# A minibinder against a secreted Actinoplanes protein

The target is a secreted protein or lipoprotein from Actinoplanes, possibly a single domain of it.

Target sequence: MNGMRAVDALRPATVAAAVILTAAACTKAPATPPPAPPSPSSAAPSTDPAAAVATTEILDRYRSFRQAYDAAGLTADYKSKDVTRYLVDPAKQEVVRFLLNTHIHGAVYKGEAQSTLTLAKLDLKAKTATVSECYDATNYRLVFTKTSSPVPVPSGPRRAIIETQAKDFGGNKGWLFTKSETFRDRSC

Starting 64-residue minibinder: MKKKKKVDFIKTPEKILKKPIKIDFPEAYEEFFGRGFGSNSSKKFKKKMEKEDEEILKLLKKKK

The target's site runs along a helix bearing Arg97, Leu100 and His105, and extends to a loop at Val151 and to strands carrying Ile162 and Thr182. All structures and effects described here are computational predictions, assessed at the interface rather than measured. Each variant carries substitutions in the template, the best binder so far, and is compared with it.

## The binder's second helix and flanking loops

The first variant combines F25S and G34S. Binder Phe25 lies against target Asn101, Thr102, His105, Leu142 and Val151, while Gly34 grazes target Thr182 and Arg184. The ranking is essentially unchanged, and the starting design remains the template. The binder shifts, leaving Ser25 without a stable partner, while Ser34 meets target Pro154 and forms a backbone hydrogen bond to Arg184, perhaps in compensation.

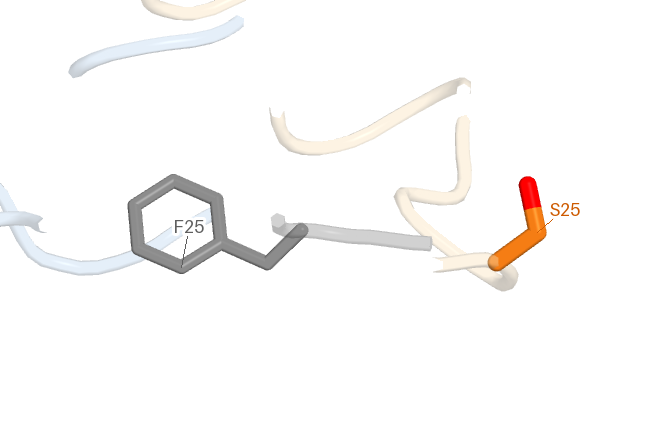
F25S, with the old binder overlaid on the new pose and no target residue near enough to draw; close-ups show old side chains gray, new ones orange and target residues blue. Each close-up shows one of several predicted models, with close polar atoms joined by dashes; the text counts only contacts that most of the models share.

Next come F9D, A28S and S39L. Binder Phe9 covers target Gln93, Val96, Arg97 and Leu100, Ala28 brushes target Phe98 and Asn101, and Ser39 hydrogen-bonds to the target's Ser180 backbone. The predicted loss is large, with no reliable pose. Placing a charge on Phe9's largely nonpolar patch is one plausible cause.

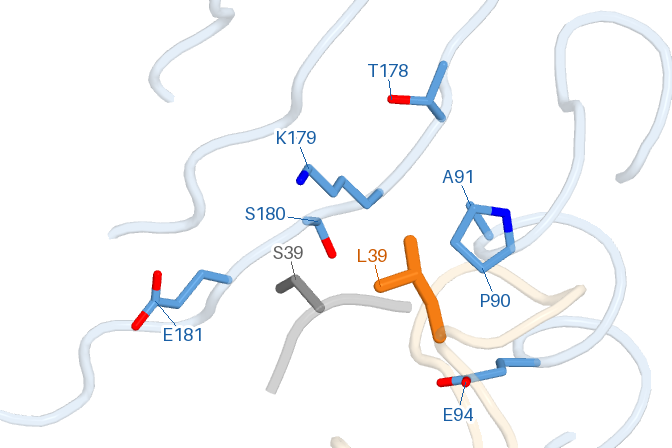
S39L overlaid on the earlier pose, near target Glu94, Ser180 and Glu181.

F25L, A28F and F32S all alter the second helix, replacing Phe25 beside target His105, the barely engaged Ala28, and Phe32, which rests on target Glu94, Arg97 and Phe98. The modelled interface improves, and this variant becomes the template. Leu25 keeps most of its predecessor's partners, Phe28 reaches target Arg97, Phe98 and Asn101, and Ser32 makes little contact. The aromatic ring has in effect moved one helical turn, where it may fit better.

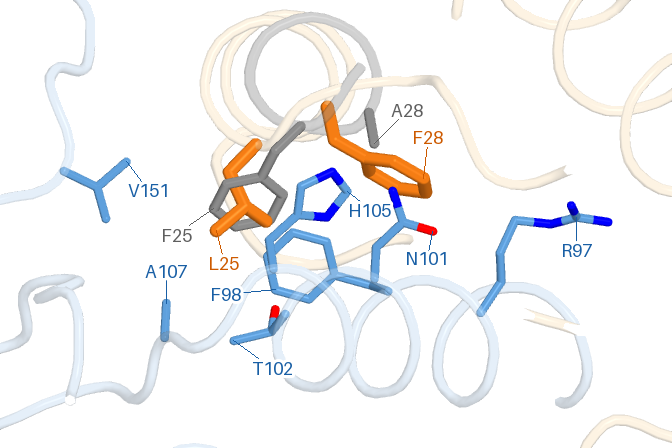
F25L and A28F against target Arg97, Phe98, Asn101, Thr102, His105 and Val151.

K18R and M49L, in the first and third helices, change residues touching target Ile104 and Arg97, respectively. They accompany R35T, whose loop arginine contacts target Tyr69, Tyr135 and Ile162 and sits near Arg66. A predicted gain follows, and all three are carried forward. Thr35 hydrogen-bonds to target Thr182, Arg18 bonds to the target's Ile104 backbone, and Leu49 stays on Arg97. Relief of repulsion between the two neighboring arginines may contribute.

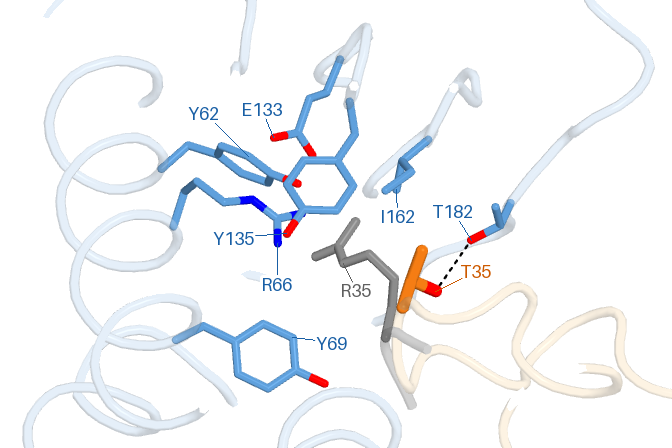
R35T among target Arg66, Tyr69, Tyr135, Ile162 and Thr182.

R18I, E30I and F37E replace binder Arg18 at target Ile104, Glu30 at target Pro154, and Phe37 amid target Phe65, Val95, Ile162 and Ser180. This variant ranks far lower and finds no convincing pose. A carboxylate is probably costly in Phe37's hydrophobic pocket, where it would have to shed water.

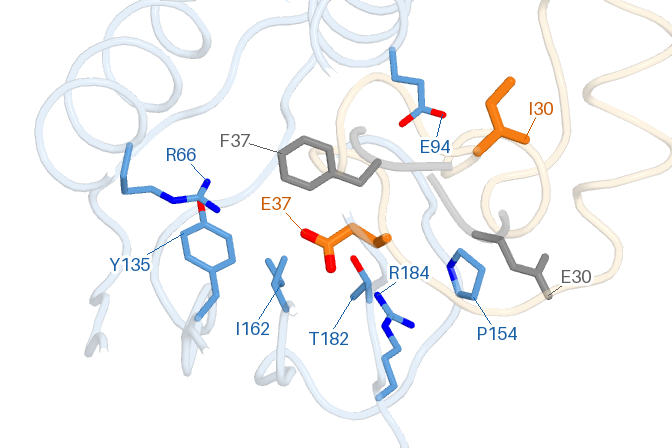
F37E and E30I overlaid on the earlier pose, near target Glu94, Pro154, Ile162 and Arg184.

## Around target His105 and Arg97

L25Y and L49D alter binder Leu25, nestled among target Thr102, His105, Leu142 and Val151, and Leu49, on target Arg97. Predicted affinity is much lower. Asp49 forms a salt bridge with Arg97, but Tyr25 has no lasting contact, and binder Ile23 loses its backbone bond to target Asn101. Tyrosine may be too bulky for this template.

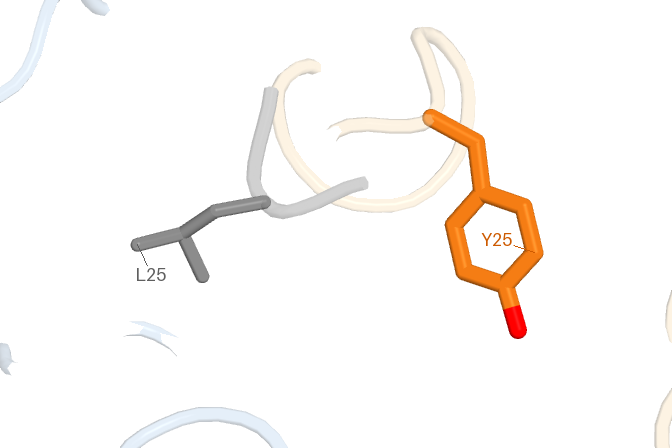
L25Y, with the old binder overlaid on the new pose and no target residue within drawing range.

The next variant carries M1R, I23L and L49Y. Binder Met1 has no regular partner, Ile23 makes the backbone bond to target Asn101, and Leu49 touches target Arg97. It comes out far behind in the prediction. Leu23 lies against target His105 instead, while Arg1 and Tyr49 find no steady partner. Losing both the bond and the Arg97 packing could explain the decline.

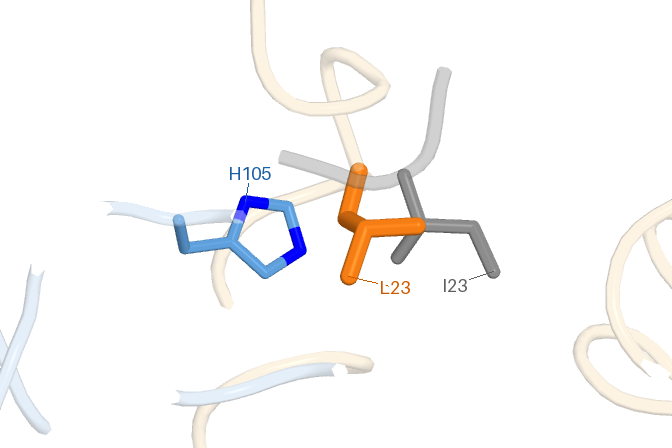
I23L beside target His105, with the old binder overlaid on the new pose.

R18K, F28M and F33G change binder Arg18 at target Ile104, Phe28 on target Arg97, Phe98 and Asn101, and Phe33 on target Thr182 and Arg184. Predicted affinity is about level, so the template stays. Lys18 keeps the packing without the hydrogen bond, Met28 retains all three partners, and Gly33 bonds to Arg184 through its backbone. Neither aromatic ring appears indispensable.

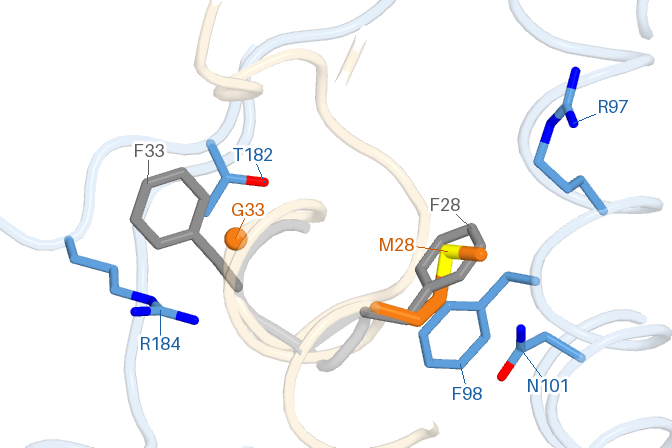
F28M and F33G with target Arg97, Phe98, Asn101, Thr182 and Arg184.

## The binder's long loop and the target's strands

E30F and F37H replace binder Glu30, against target Pro154, and Phe37, in the pocket by target Phe65. The modelled interface deteriorates. In a shifted pose, Phe30 only skims target Phe98, and His37 moves to target Val153 and Arg158, hydrogen-bonding to the latter. The pocket probably prefers a less polar ring.

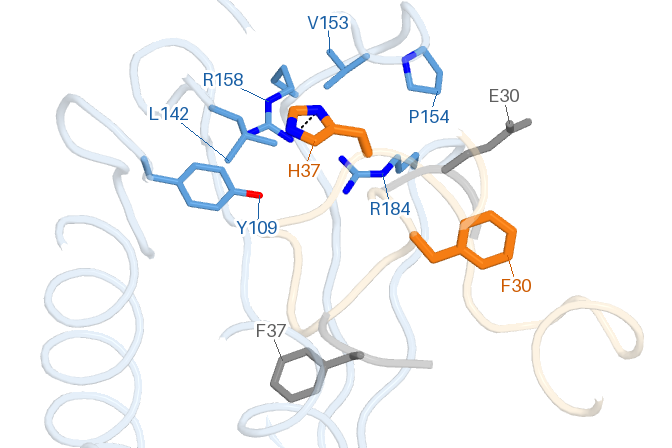
F37H and E30F near target Val153, Pro154 and Arg158, with the old binder overlaid on the new pose.

K6R, L25F and F33W enlarge binder Lys6, salt-bridged to target Asp89, Leu25, beside target His105, and Phe33, on target Thr182 and Arg184. The result is a predicted loss. Arg6 touches Asp89 and Gln93 without the salt bridge, Phe25 additionally reaches target Ala107, and Trp33 keeps the same partners. Binder Ile23 again loses its bond to target Asn101, suggesting that bulk at position 25 disturbs the neighboring backbone.

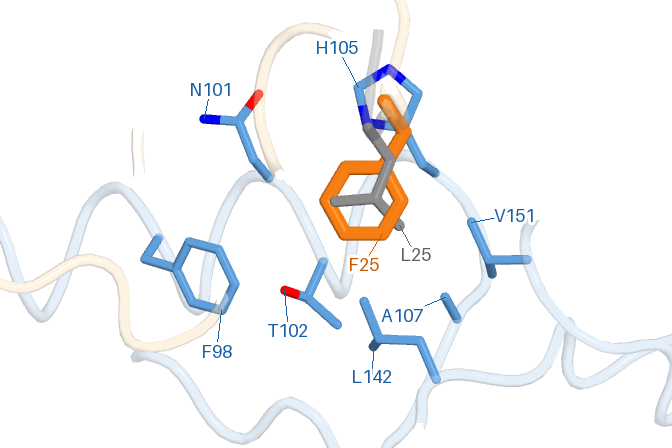
L25F among target Asn101, Thr102, His105, Ala107, Leu142 and Val151.

R18H and F33S shrink binder Arg18, which packs and hydrogen-bonds at target Ile104, and Phe33, on target Thr182 and Arg184. The pair comes out ahead in the prediction and enters the template. Both new residues retain the packing, although His18 lacks the hydrogen bond, and binder Ile23 gains a backbone bond to target His105. Serine may suit its polar neighbors, but neither substitution is tested alone.

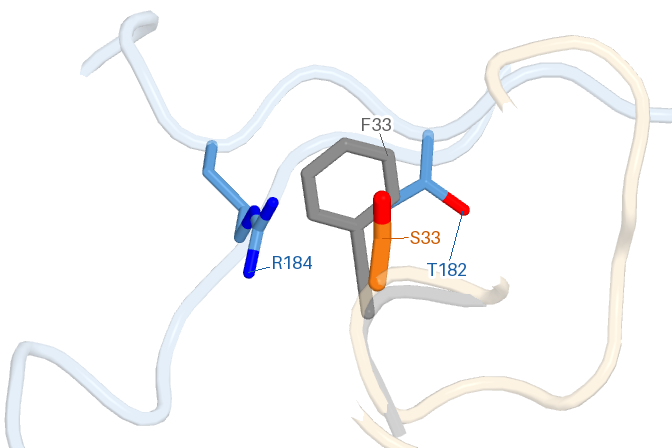
F33S beside target Thr182 and Arg184.

I23A and N40E affect two hydrogen-bonding sites: binder Ile23 at target Asn101 and His105, and Asn40 at target Glu181 and the Thr182 backbone. Predicted affinity falls sharply, and no dependable pose emerges. Glu40 might repel Glu181, while alanine might support the loop at position 23 less well.

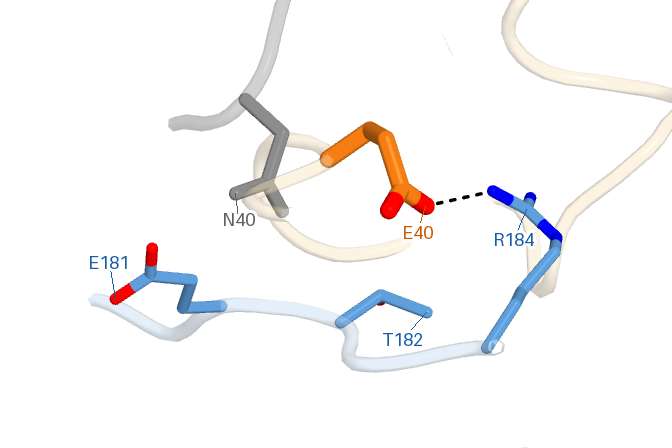
N40E near target Glu181, Thr182 and Arg184.

N40Y changes the same asparagine, while L49V shortens the leucine on target Arg97. The modelled interface deteriorates markedly. Tyr40 lies against target Glu94 without asparagine's hydrogen bonds, and Val49 scarcely reaches Arg97. Either loss could be responsible.

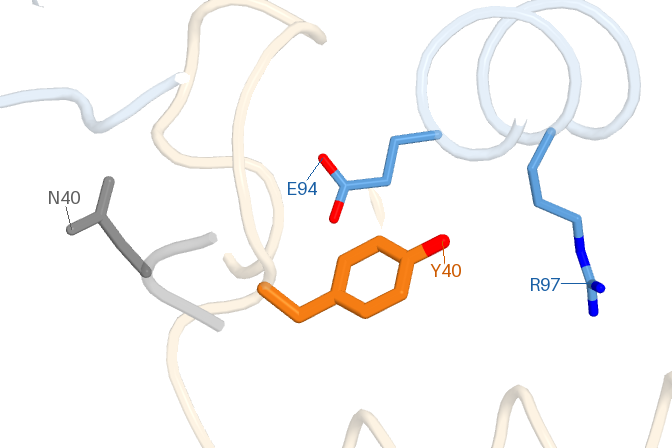
N40Y near target Glu94 and Arg97, with the old binder overlaid on the new pose.

## Side chains across the site

F9Q and S39A replace binder Phe9, over target Val96 and Leu100, and Ser39, which touches target Glu181 and bonds to the Ser180 backbone. The variant ranks much lower, with its placement unresolved. Glutamine probably covers the nonpolar patch poorly, and alanine lacks serine's hydroxyl.

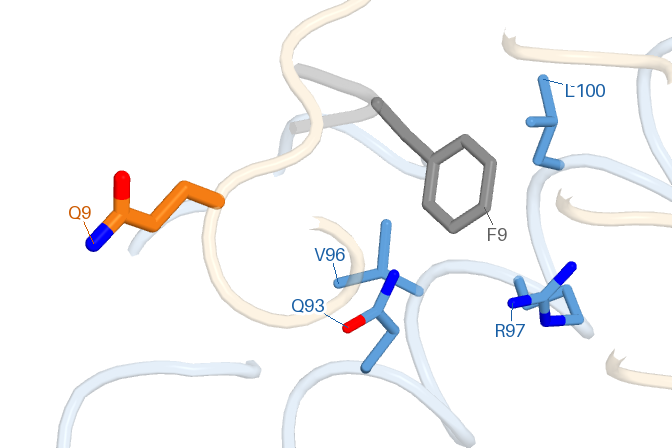
F9Q overlaid on the earlier pose, by target Gln93, Val96, Arg97 and Leu100.

L25D and F37A alter binder Leu25, against target Leu142 and Val151, and Phe37, against target Phe65, Val95 and Ile162. A large predicted loss results, without a trustworthy pose. Charging one hydrophobic contact while emptying the other is a likely explanation.

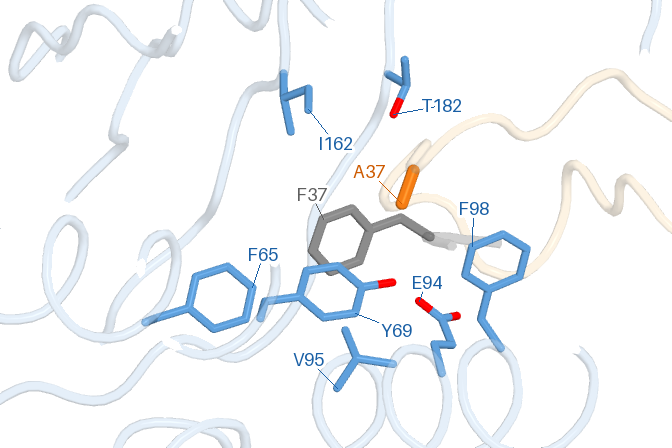
F37A overlaid on the earlier pose, among target Phe65, Tyr69, Val95 and Ile162.

I10V, H18Q and S33A change binder Ile10 on target Lys79 and Val96, His18 on target Ile104, and Ser33 on target Thr182 and Arg184. This variant ranks lower. Gln18 keeps its partner, but Val10 no longer reaches Val96, and Ala33 loses Arg184. These small gaps may add up.

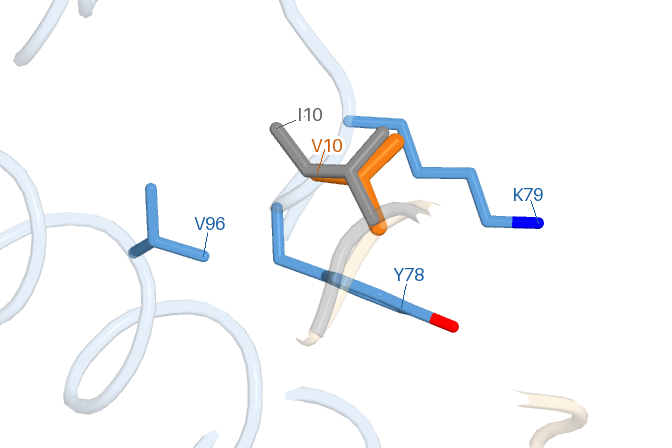
I10V near target Tyr78, Lys79 and Val96.

F28L, S33G and T35R replace binder Phe28 on target Arg97, Phe98 and Asn101, Ser33 by target Arg184, and Thr35, which hydrogen-bonds to target Tyr69 and Thr182. Predicted affinity is far lower, and the pose is uncertain. Since Gly33 was tolerated earlier, suspicion falls more on leucine's shape or renewed repulsion from target Arg66.

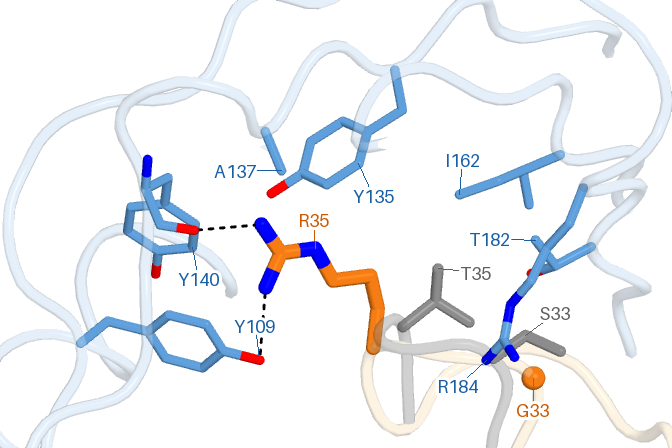
T35R and S33G near target Tyr135, Ile162, Thr182 and Arg184.

## What the target asks of a binder

The best design carries K18H, F25L, A28F, F32S, F33S, R35T and M49L. It ranks far above the start, with a confidently predicted interface.

Final sequence: MKKKKKVDFIKTPEKILHKPIKIDLPEFYEESSGTGFGSNSSKKFKKKLEKEDEEILKLLKKKK

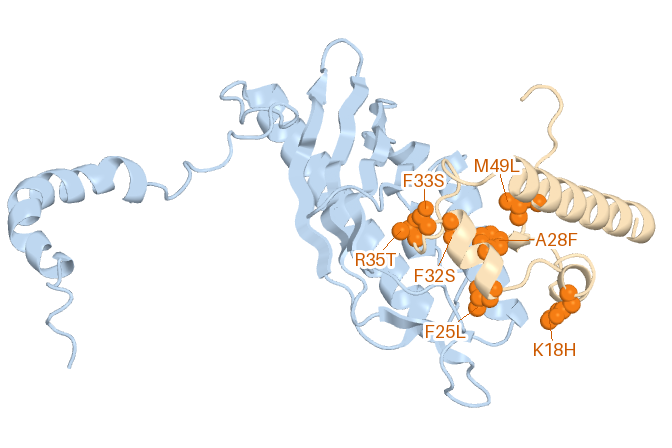
The final complex, with the target pale blue, the binder pale orange and side chains that differ from the start as orange spheres.

Because substitutions came in groups, individual preferences are inferences. The predictions favor hydrophobic anchors on the binder: Phe9 over target Val96 and Leu100, Phe37 in the Phe65 pocket, Leu25 beside target His105, Phe28 or perhaps methionine on target Phe98, and Leu49 on target Arg97. Binder Ile10 and Ile23 are best retained, along with Lys6 and Asp53, which pair with target Asp89 and Arg97. Along the target's strands, the predictions favor small polar residues: Ser33, Thr35, Ser39 and Asn40.

They disfavor charged or polar replacements at binder positions 9 and 37, acid or aromatic bulk at 25 in the improved template, and like charges facing target Arg66 or Glu181.